Designing a minibinder against a Mesorhizobium NAD-binding protein

This site on a Mesorhizobium NAD-binding protein poses a mixed chemical problem. It offers the edge of a beta strand, whose backbone needs hydrogen-bond partners, flanked by helices where nonpolar side chains lie close to arginines and lysines. A binder has to cover the greasy surface while accommodating the polar groups around it.

Target sequence: MAGGDDAAYERARPVLKQLCRRVEHLGPAGSGTQMKLALNLPLAIYWQTLAEAMTLLKGAGIPAEKAISLIADSSAGPTVLKNRAQVVVDTLEGADQPGTFDISGLSKDLDLALHFAAAGNRSLPLSEAAKASYDRALAEGLGRFDGASLTRMLLG

Starting binder sequence: GRSRRRYRVTIVLMPDINDDDDADAEAFVTLTDVDTGEATSIFVEIRPDPNLKSAVARGLELARRLAAVFGLDSIEAEPNDDGTTTIVATRS

Modelled complex:
Amino acid sequence: MAGGDDAAYERARPVLKQLCRRVEHLGPAGSGTQMKLALNLPLAIYWQTLAEAMTLLKGAGIPAEKAISLIADSSAGPTVLKNRAQVVVDTLEGADQPGTFDISGLSKDLDLALHFAAAGNRSLPLSEAAKASYDRALAEGLGRFDGASLTRMLLG
Amino acid sequence: GRSRRRYRVTIVLMPDINDDDDADAEAFVTLTDVDTGEATSIFVEIRPDPNLKSAVARGLELARRLAAVFGLDSIEAEPNDDGTTTIVATRS
């Protein structure tokens, strides 16, 4: 009764369950790509958001390390900031840092997300604004640096 | 149709943004029928394994196990520009 998709999944499922803590059957081939774009979108936009939060602290005399710590520990602090707080602080206080998921990669995923949404007649306003920032960062040669360098660039 | 379908297995490992060998490795597994082009996608969190210290090593083990399920004998891995790694199992 199953189509090729269902039959292939059922053949794979015992191995997947043995080796994986979580197994989620998504659907046709495009569904995985859509899920990847959805997972990465908040990350790509977050670096813009952090820059705006830090802008509110200009002139307050709060050291970057303290500000980042408080933001990371807050209910709005995502795991990526909690785990990468020192990379962010080092970037803001000194130098752009290399990153595993760099500005070039984040920009490519954001482009794909925007194209996918447009094909479905959907707009992503925060993504459009962030994309302009990524375009600027790439023009400034920041593509190989961590996403935190977007935050640094925007803080000026 | 054929009594035995031919498949390709593709695993896309998400970037290790936290550089933590003890965390689950997130991946997208795609199983493709190479004759029809029909495919299905699965999201997985691959368990830590004390004998396989990197996400890539764990992804390769998953690929090997799936290759056995689908009768595949070639496995290749390549890092991508966006920080992901693609592992593909095929029949030579």
């Amino acid at each position: 009764m199953a189509g090729g998709d269902d039959a292939a999944y059922e053949r794979a499922r015992p191995v997947l369950k043995q080796l994986c803590r979580r197994v989620e059957h998504l659907g046709p081939a495009g569904s995985g790509t859509q899920m990847k774009l959805a997972l990465n979108l908040p990350l790509a936009i977050y670096w813009q958001t952090l820059a705006e939060a830090m802008t509110l602290l200009k002139g307050a005399g709060i050291p970057a390390e303290k500000a980042i710590s408080l933001i990371a520990d807050s209910s709005a602090g995502p795991t990526v900031l909690k785990n990468r707080a020192q990379v962010v602080v080092d970037t803001l206080e000194g130098a752009d840092q290399p990153g595993t998921f760099d500005i070039s990669g984040l920009s490519k995923d954001l482009d794909l997300a925007l194209h996918f949404a447009a094909a479905g007649n959907r707009s992503l306003p925060l993504s459009e604004a962030a994309k302009a920032s990524y375009d600027r960062a790439l023009a400034e040669g920041l593509g190989r640096f961590d996403g935190a360098s977007l935050t640094r660039m925007l803080l000026g | 149709g054929r009594s035995r379908r031919r498949y390709r297995v593709t695993i896309v490992l998400m970037p290790d943004i936290n550089d933590d060998d003890d965390a689950d490795a997130e991946a997208f597994v795609t199983l493709t029928d190479v004759d029809t082009g029909e495919a299905t996608s699965i999201f997985v969190e691959i368990r830590p394994d004390p004998n396989l210290k990197s996400a890539v090593a764990r992804g390769l083990e998953l690929a090997r196990r799936l290759a056995a399920v689908f009768g595949l004998d070639s496995i290749e891995a390549e890092p991508n520009d966006d920080g992901t790694t693609t592992i593909v199992a095929t029949r030579s």

The starting design, a 92-residue minibinder, paired its third strand with target residues R21 to G27 and laid its helix against the target helix running from A8 to L19. All structures and changes in binding described here came from calculation, not experiment. Each trial made several swaps in the binder and was compared with the parent sequence, the best design up to that point.

Trial 1. Swapping E to D at position 38 and G to A at position 59 left predicted binding about the same. Binder E38, on the pairing strand, had sat near the like charge of target D5, and the shorter aspartate made no lasting contact. Helix position 59 was out of steady contact with either residue. Easing that apparent repulsion brought no evident benefit, and the parent sequence stood.

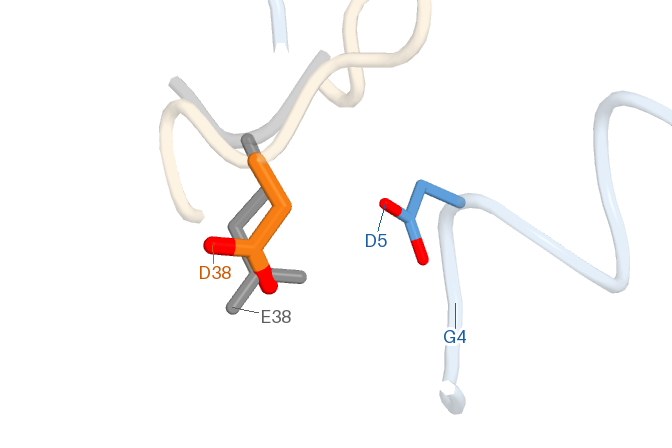
E to D at binder position 38 near target G4 and D5, with the old side chain in gray, the new one in orange and target residues in blue. Here and below, any dashes link polar atoms that lie close in one sampled model; only those that persist from model to model count as bonds in the text.

Trial 2. The swaps E to F at position 45 and I to V at position 46 were computed to be favorable. Binder E45, on the pairing strand, had formed a salt bridge with target R22. Phenylalanine gave that up, kept the backbone hydrogen bonds to R21 and R22, and lay against both arginines. Their long hydrocarbon stems can make a good seat for a ring, while exposed salt bridges often contribute little. Position 46 only grazed target L19 and C20 before and after, so F45 was the likelier cause, though it was not tested alone. This variant became the parent sequence.

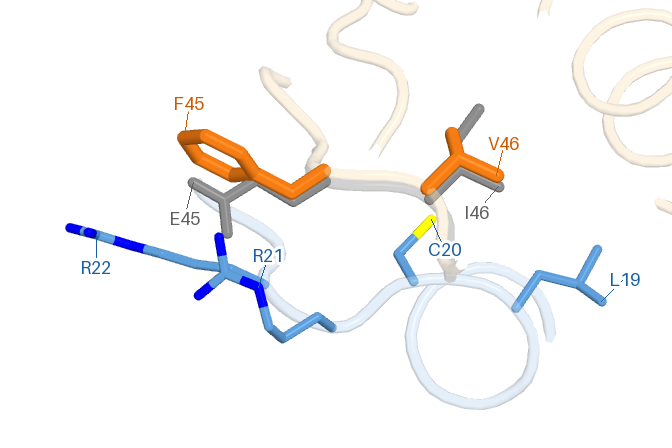
E to F at position 45 and I to V at position 46, with target L19, C20, R21 and R22.

Trial 3. Changing I to V at position 17 and A to R at position 39 was expected to hurt. In the binder loop, valine kept the contact with target V80 and the backbone hydrogen bond to R84, and also reached F101. On the pairing strand, R39 leaned against target A29 but lacked the backbone hydrogen bond that alanine had made to it. That loss or the smaller loop side chain may have been responsible. Neither swap was kept.

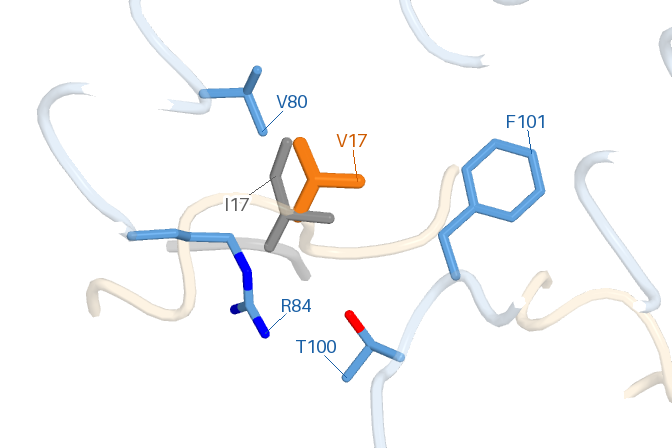
I to V at position 17, with target V80, R84, T100 and F101.

Trial 4. With M to Y at position 14, F to Q at position 28 and S to Q at position 41, the modelled interaction got weaker. Binder F28, on the second strand, had covered a largely nonpolar patch formed by target L26, G32, M35, K36 and L39. Glutamine touched only G32. Binder Y14 gained contact with target K36, and Q41 added hydrogen bonds to the backbone of target G30 and G32. These gains probably could not repay the uncovering of the patch, and all three swaps were dropped.

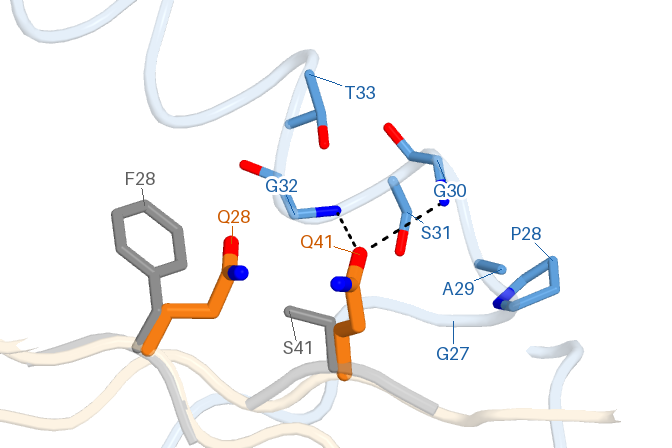
S to Q at position 41 and F to Q at position 28, with target G27 through T33.

Trial 5. Swapping D to Q at position 16 and F to M at position 28 made little difference to computed binding. Binder Q16 formed a backbone hydrogen bond to target T100. Methionine retained target L26 and G32 while losing M35, K36 and L39. Set beside trial 4, this suggested that nonpolar character at position 28 mattered more than full coverage, although the new hydrogen bond could have masked a cost. The parent sequence was unchanged.

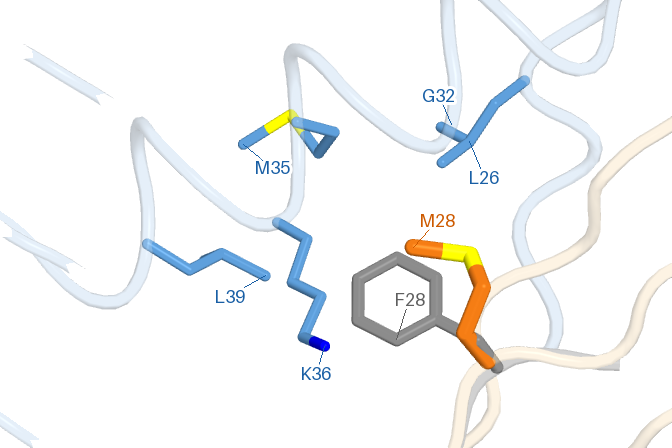
F to M at position 28, with target L26, G32, M35, K36 and L39.

Trial 6. The pair S to K at position 41 and R to E at position 65 was disfavored by the calculation. Binder K41 preserved the strand pairing with target L26 and G27 and added contact with A29. On the binder helix, R65 had rested on target V15 and L19 and hydrogen-bonded to Q18, whereas glutamate reached only L19. A shorter charged side chain plausibly suited this nonpolar surface poorly, but the lysine may have shared the blame. Both were discarded.

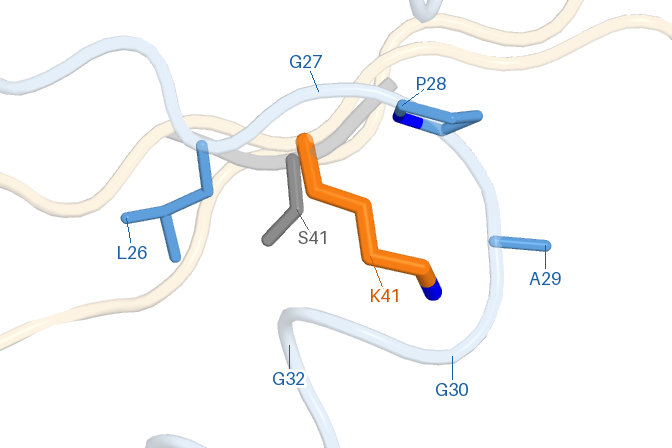
S to K at position 41, with target L26 through G30 and G32.

Trial 7. Three swaps, R to L at position 65, L to F at position 66 and G to N at position 83, strengthened the modelled interaction. Binder L65 gave up target V15 and the hydrogen bond to Q18, but placed an uncharged side chain against Q18 and L19. F66 brought a larger surface to the same target A12, V15 and L16 that leucine had touched. On the binder's fifth strand, G83 had only brushed target T100, while asparagine met T100 and F101 and hydrogen-bonded to both the side chain and backbone of D102. Better helix packing and the new polar anchor could each have contributed. All three entered the parent sequence.

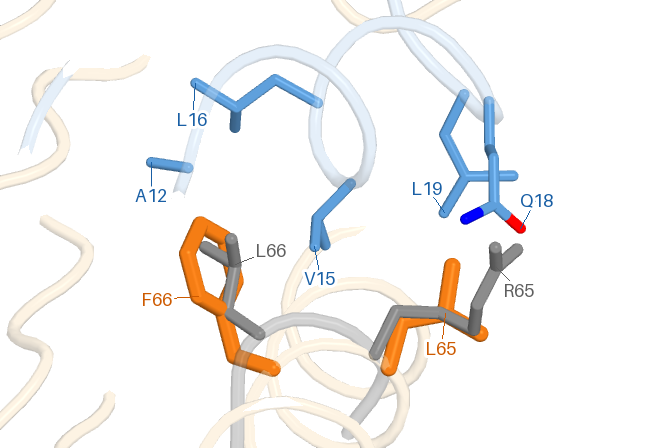
L to F at position 66 and R to L at position 65, with target A12, V15, L16, Q18 and L19.

Trial 8. Changing M to T at position 14, D to H at position 16 and N to K at position 83 was computed to be unfavorable. Binder T14 lost methionine's contact with target K36, and H16 kept the parent's backbone hydrogen bond to target T100. Binder K83 formed a salt bridge with target D102, but surrendered asparagine's hydrogen bonds and its contacts with T100 and F101. The salt bridge from binder D82 to target K36 also disappeared. Simple charge pairing seemed a poor substitute for the compact amide, and none of the swaps was retained.

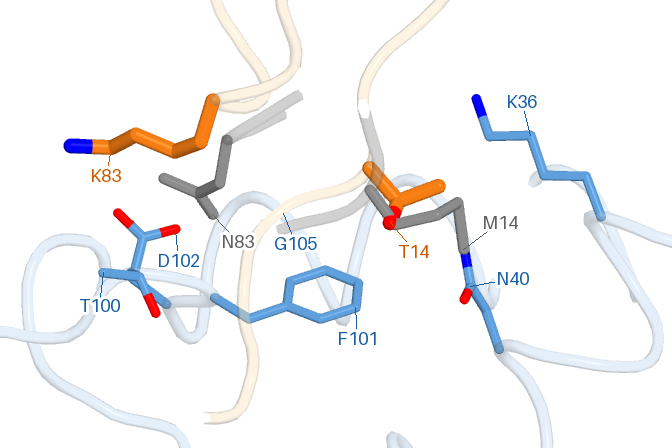
N to K at position 83 and M to T at position 14, with target K36, N40, T100, F101, D102 and G105.

Trial 9. The calculation strongly disfavored D to S at position 24, F to E at position 45 and N to G at position 83. Binder S24 traded a salt bridge with target R21 for a hydrogen bond, and G83 lost the anchor on target D102. Binder E45 formed salt bridges with both target R21 and R22, yet these did not rescue the variant. The setback fitted a role for F45 and binder N83, without separating them from the loss of D24. The parent sequence stayed.

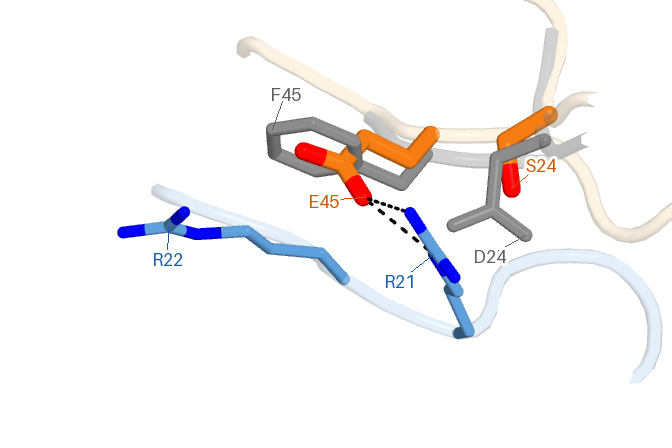
F to E at position 45 and D to S at position 24, with target R21 and R22.

Trial 10. With V to T at position 29 and V to R at position 44, the modelled interaction got much weaker. Position 29, on the binder's second strand, lost only a marginal contact with target L16. Binder R44 touched the same target L16, C20 and V23 as valine had, so the contacts alone did not explain the drop. The likely cost was forcing a large charged group into a nonpolar pocket, perhaps compounded by threonine disturbing the binder's own packing. Neither swap went forward.

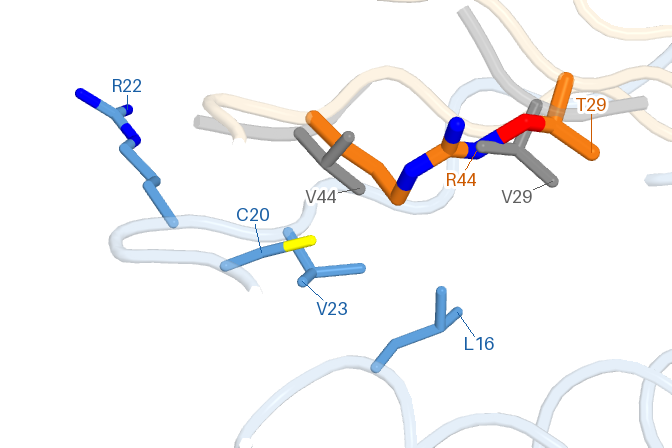
V to R at position 44 and V to T at position 29, with target L16, C20, R22 and V23.

Trial 11. Swapping M to A at position 14, F to Q at position 28 and V to Y at position 46 was expected to hurt badly. Binder A14 no longer reached target K36, and Q28 again touched only G32 of the nonpolar patch. Binder Y46 kept target C20 but lost L19, while neighboring V44 lost target L16, hinting that the bulky ring had shifted the strand. Packing thinned in several places at once, and the variant was set aside.

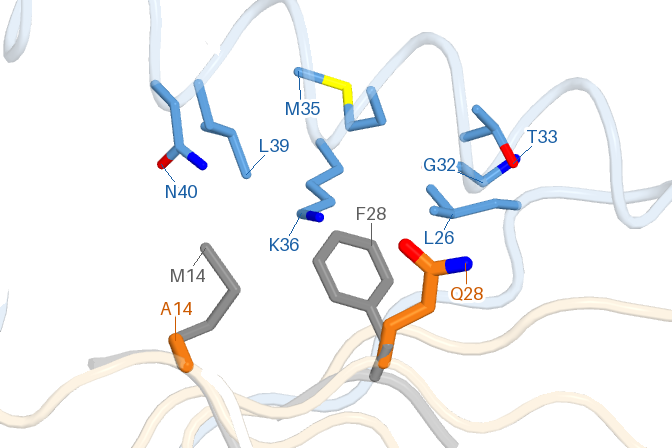
F to Q at position 28 and M to A at position 14, with target L26, G32, T33, M35, K36, L39 and N40.

Trial 12. The combination of F to P at position 43, V to Q at position 44 and F to L at position 70 was computed to be highly unfavorable. The binder could not be placed reliably, so its new contacts were unknown. In the parent sequence, F43 had paired its backbone with target E24 and touched L26 and L39, V44 had filled the pocket, and F70 had rested on target R11 and A12. Proline lacks the amide hydrogen used in strand pairing and glutamine is polar, so either might have disrupted the center of the interface. Nothing was carried forward.

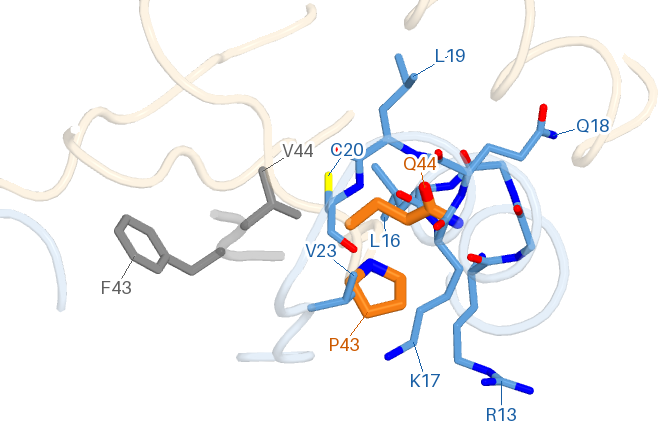
F to P at position 43 and V to Q at position 44, laid onto the parent's pose, with target R13 through C20 and V23.

Trial 13. Predicted binding hardly moved with F to L at position 45 and F to Y at position 70. Binder L45 kept the backbone pairing and the contact with target R22, though its side chain left R21. Binder Y70 stayed on target R11 and lost A12. The apparent tolerance of leucine suggested that position 45 benefited from nonpolar bulk and did not strictly need a ring. The parent sequence was retained.

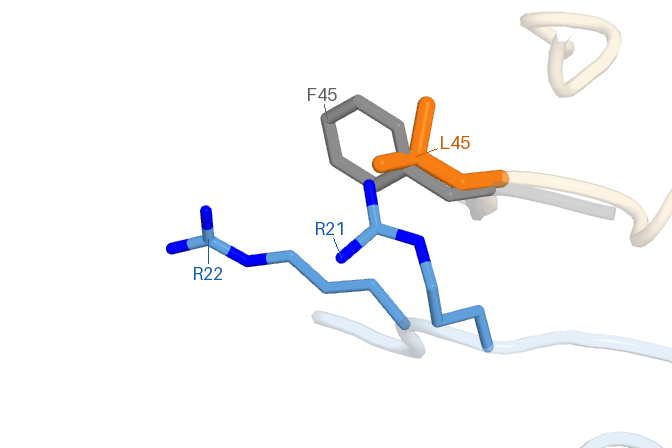
F to L at position 45, with target R21 and R22.

Trial 14. The swaps Y to F at position 7 and A to L at position 39 weakened the modelled interaction. Without its hydroxyl, position 7 on the binder's first strand lost a hydrogen bond to target D5 and only skimmed A8. Leucine touched target A8, where alanine had sat lightly among G4, D5 and G27 to A29. Either the lost bond or crowding could account for the result, and crowding would also fit the arginine in trial 3. Both swaps were dropped.

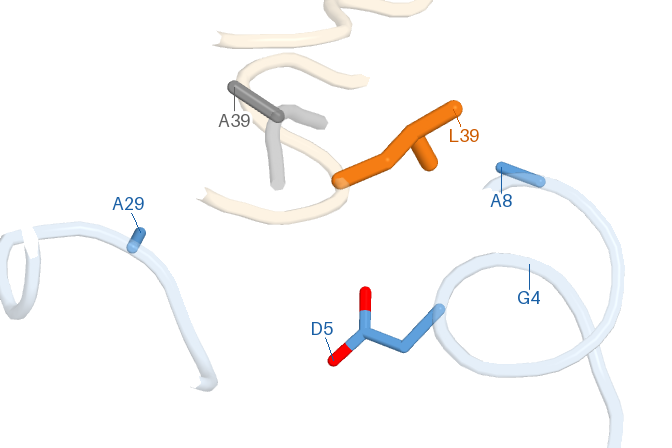
A to L at position 39, with target G4, D5, A8 and A29.

Trial 15. Changing F to N at position 28 and F to W at position 66 was disfavored by the calculation. Like glutamine, binder N28 touched only target G32. Binder W66 kept target A12 and L16 but lost V15, so its larger ring brought no wider coverage. Another polar residue at position 28 had accompanied a predicted loss, although tryptophan may have contributed. The parent sequence remained in place.

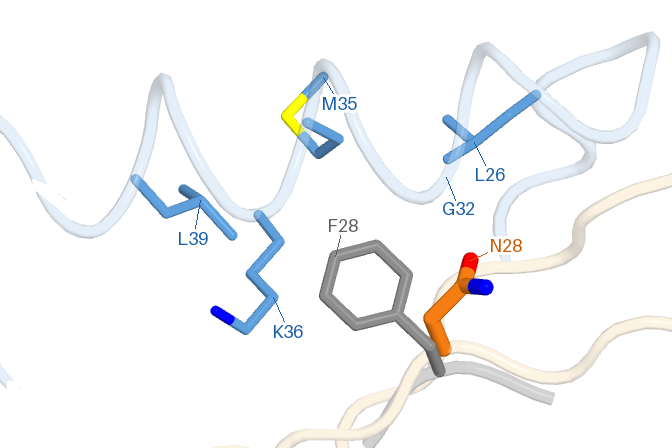
F to N at position 28, with target L26, G32, M35, K36 and L39.

Trial 16. Swapping D to F at position 19, D to E at position 24 and V to L at position 46 was computed to be roughly neutral. Binder F19 reached target R84 and V87 from a loop position that had scarcely touched T100. Binder E24 preserved the salt bridge with target R21, and L46 preserved the contacts with target L19 and C20. The conservative swaps seemed tolerated, while the added peripheral packing gave no clear return. None was adopted.

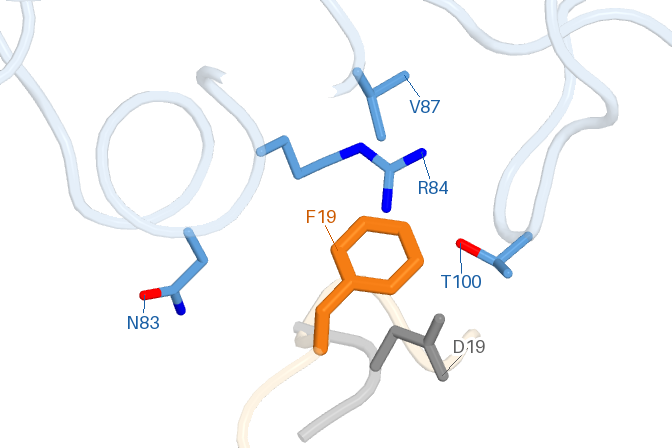
D to F at binder position 19, with target N83, R84, V87 and T100.

The best design overall was the one from trial 7, carrying F45, V46, L65, F66 and N83. Its interface was modelled with confidence, and its predicted binding was far better than that of the starting design.

Final binder sequence: GRSRRRYRVTIVLMPDINDDDDADAEAFVTLTDVDTGEATSIFVFVRPDPNLKSAVARGLELARLFAAVFGLDSIEAEPNDDNTTTIVATRS

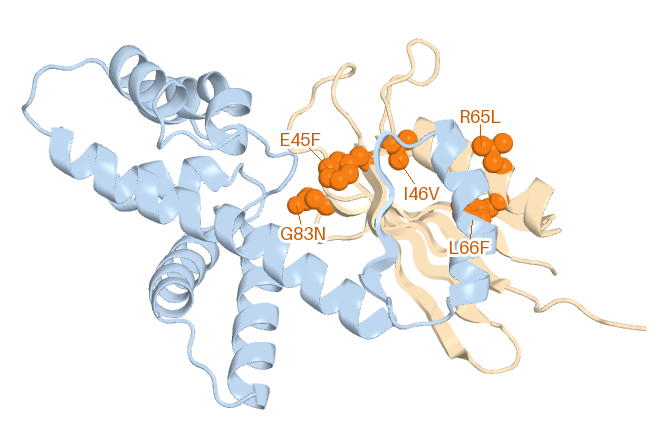
The whole final complex, with the target in pale blue, the binder in pale orange and side chains that differ from the start as orange spheres.

Because swaps always came in groups, the preferences at single positions remained inferences. The predictions favored an unbroken binder strand from positions 41 to 45, paired with target R21 to G27 and backed by nonpolar side chains. That meant F43 against target L26 and L39, a small hydrophobe at 44 in the pocket of target L16, C20 and V23, phenylalanine or leucine at 45 by the target's arginines, and valine or a similar residue at 46. They also favored phenylalanine, or possibly methionine, at binder position 28 over target L26 and G32, with L65 and F66 covering the target helix from A12 to L19.

Around this core, the predictions favored specific polar partners: asparagine at binder position 83 for target D102, an acid at 24 for target R21, and tyrosine at 7 for target D5. They argued against proline in the pairing strand, polar or charged residues at 28 and 44, bulky ones at 39 and 41, tyrosine at 46, and giving up close packing for the sake of an extra salt bridge.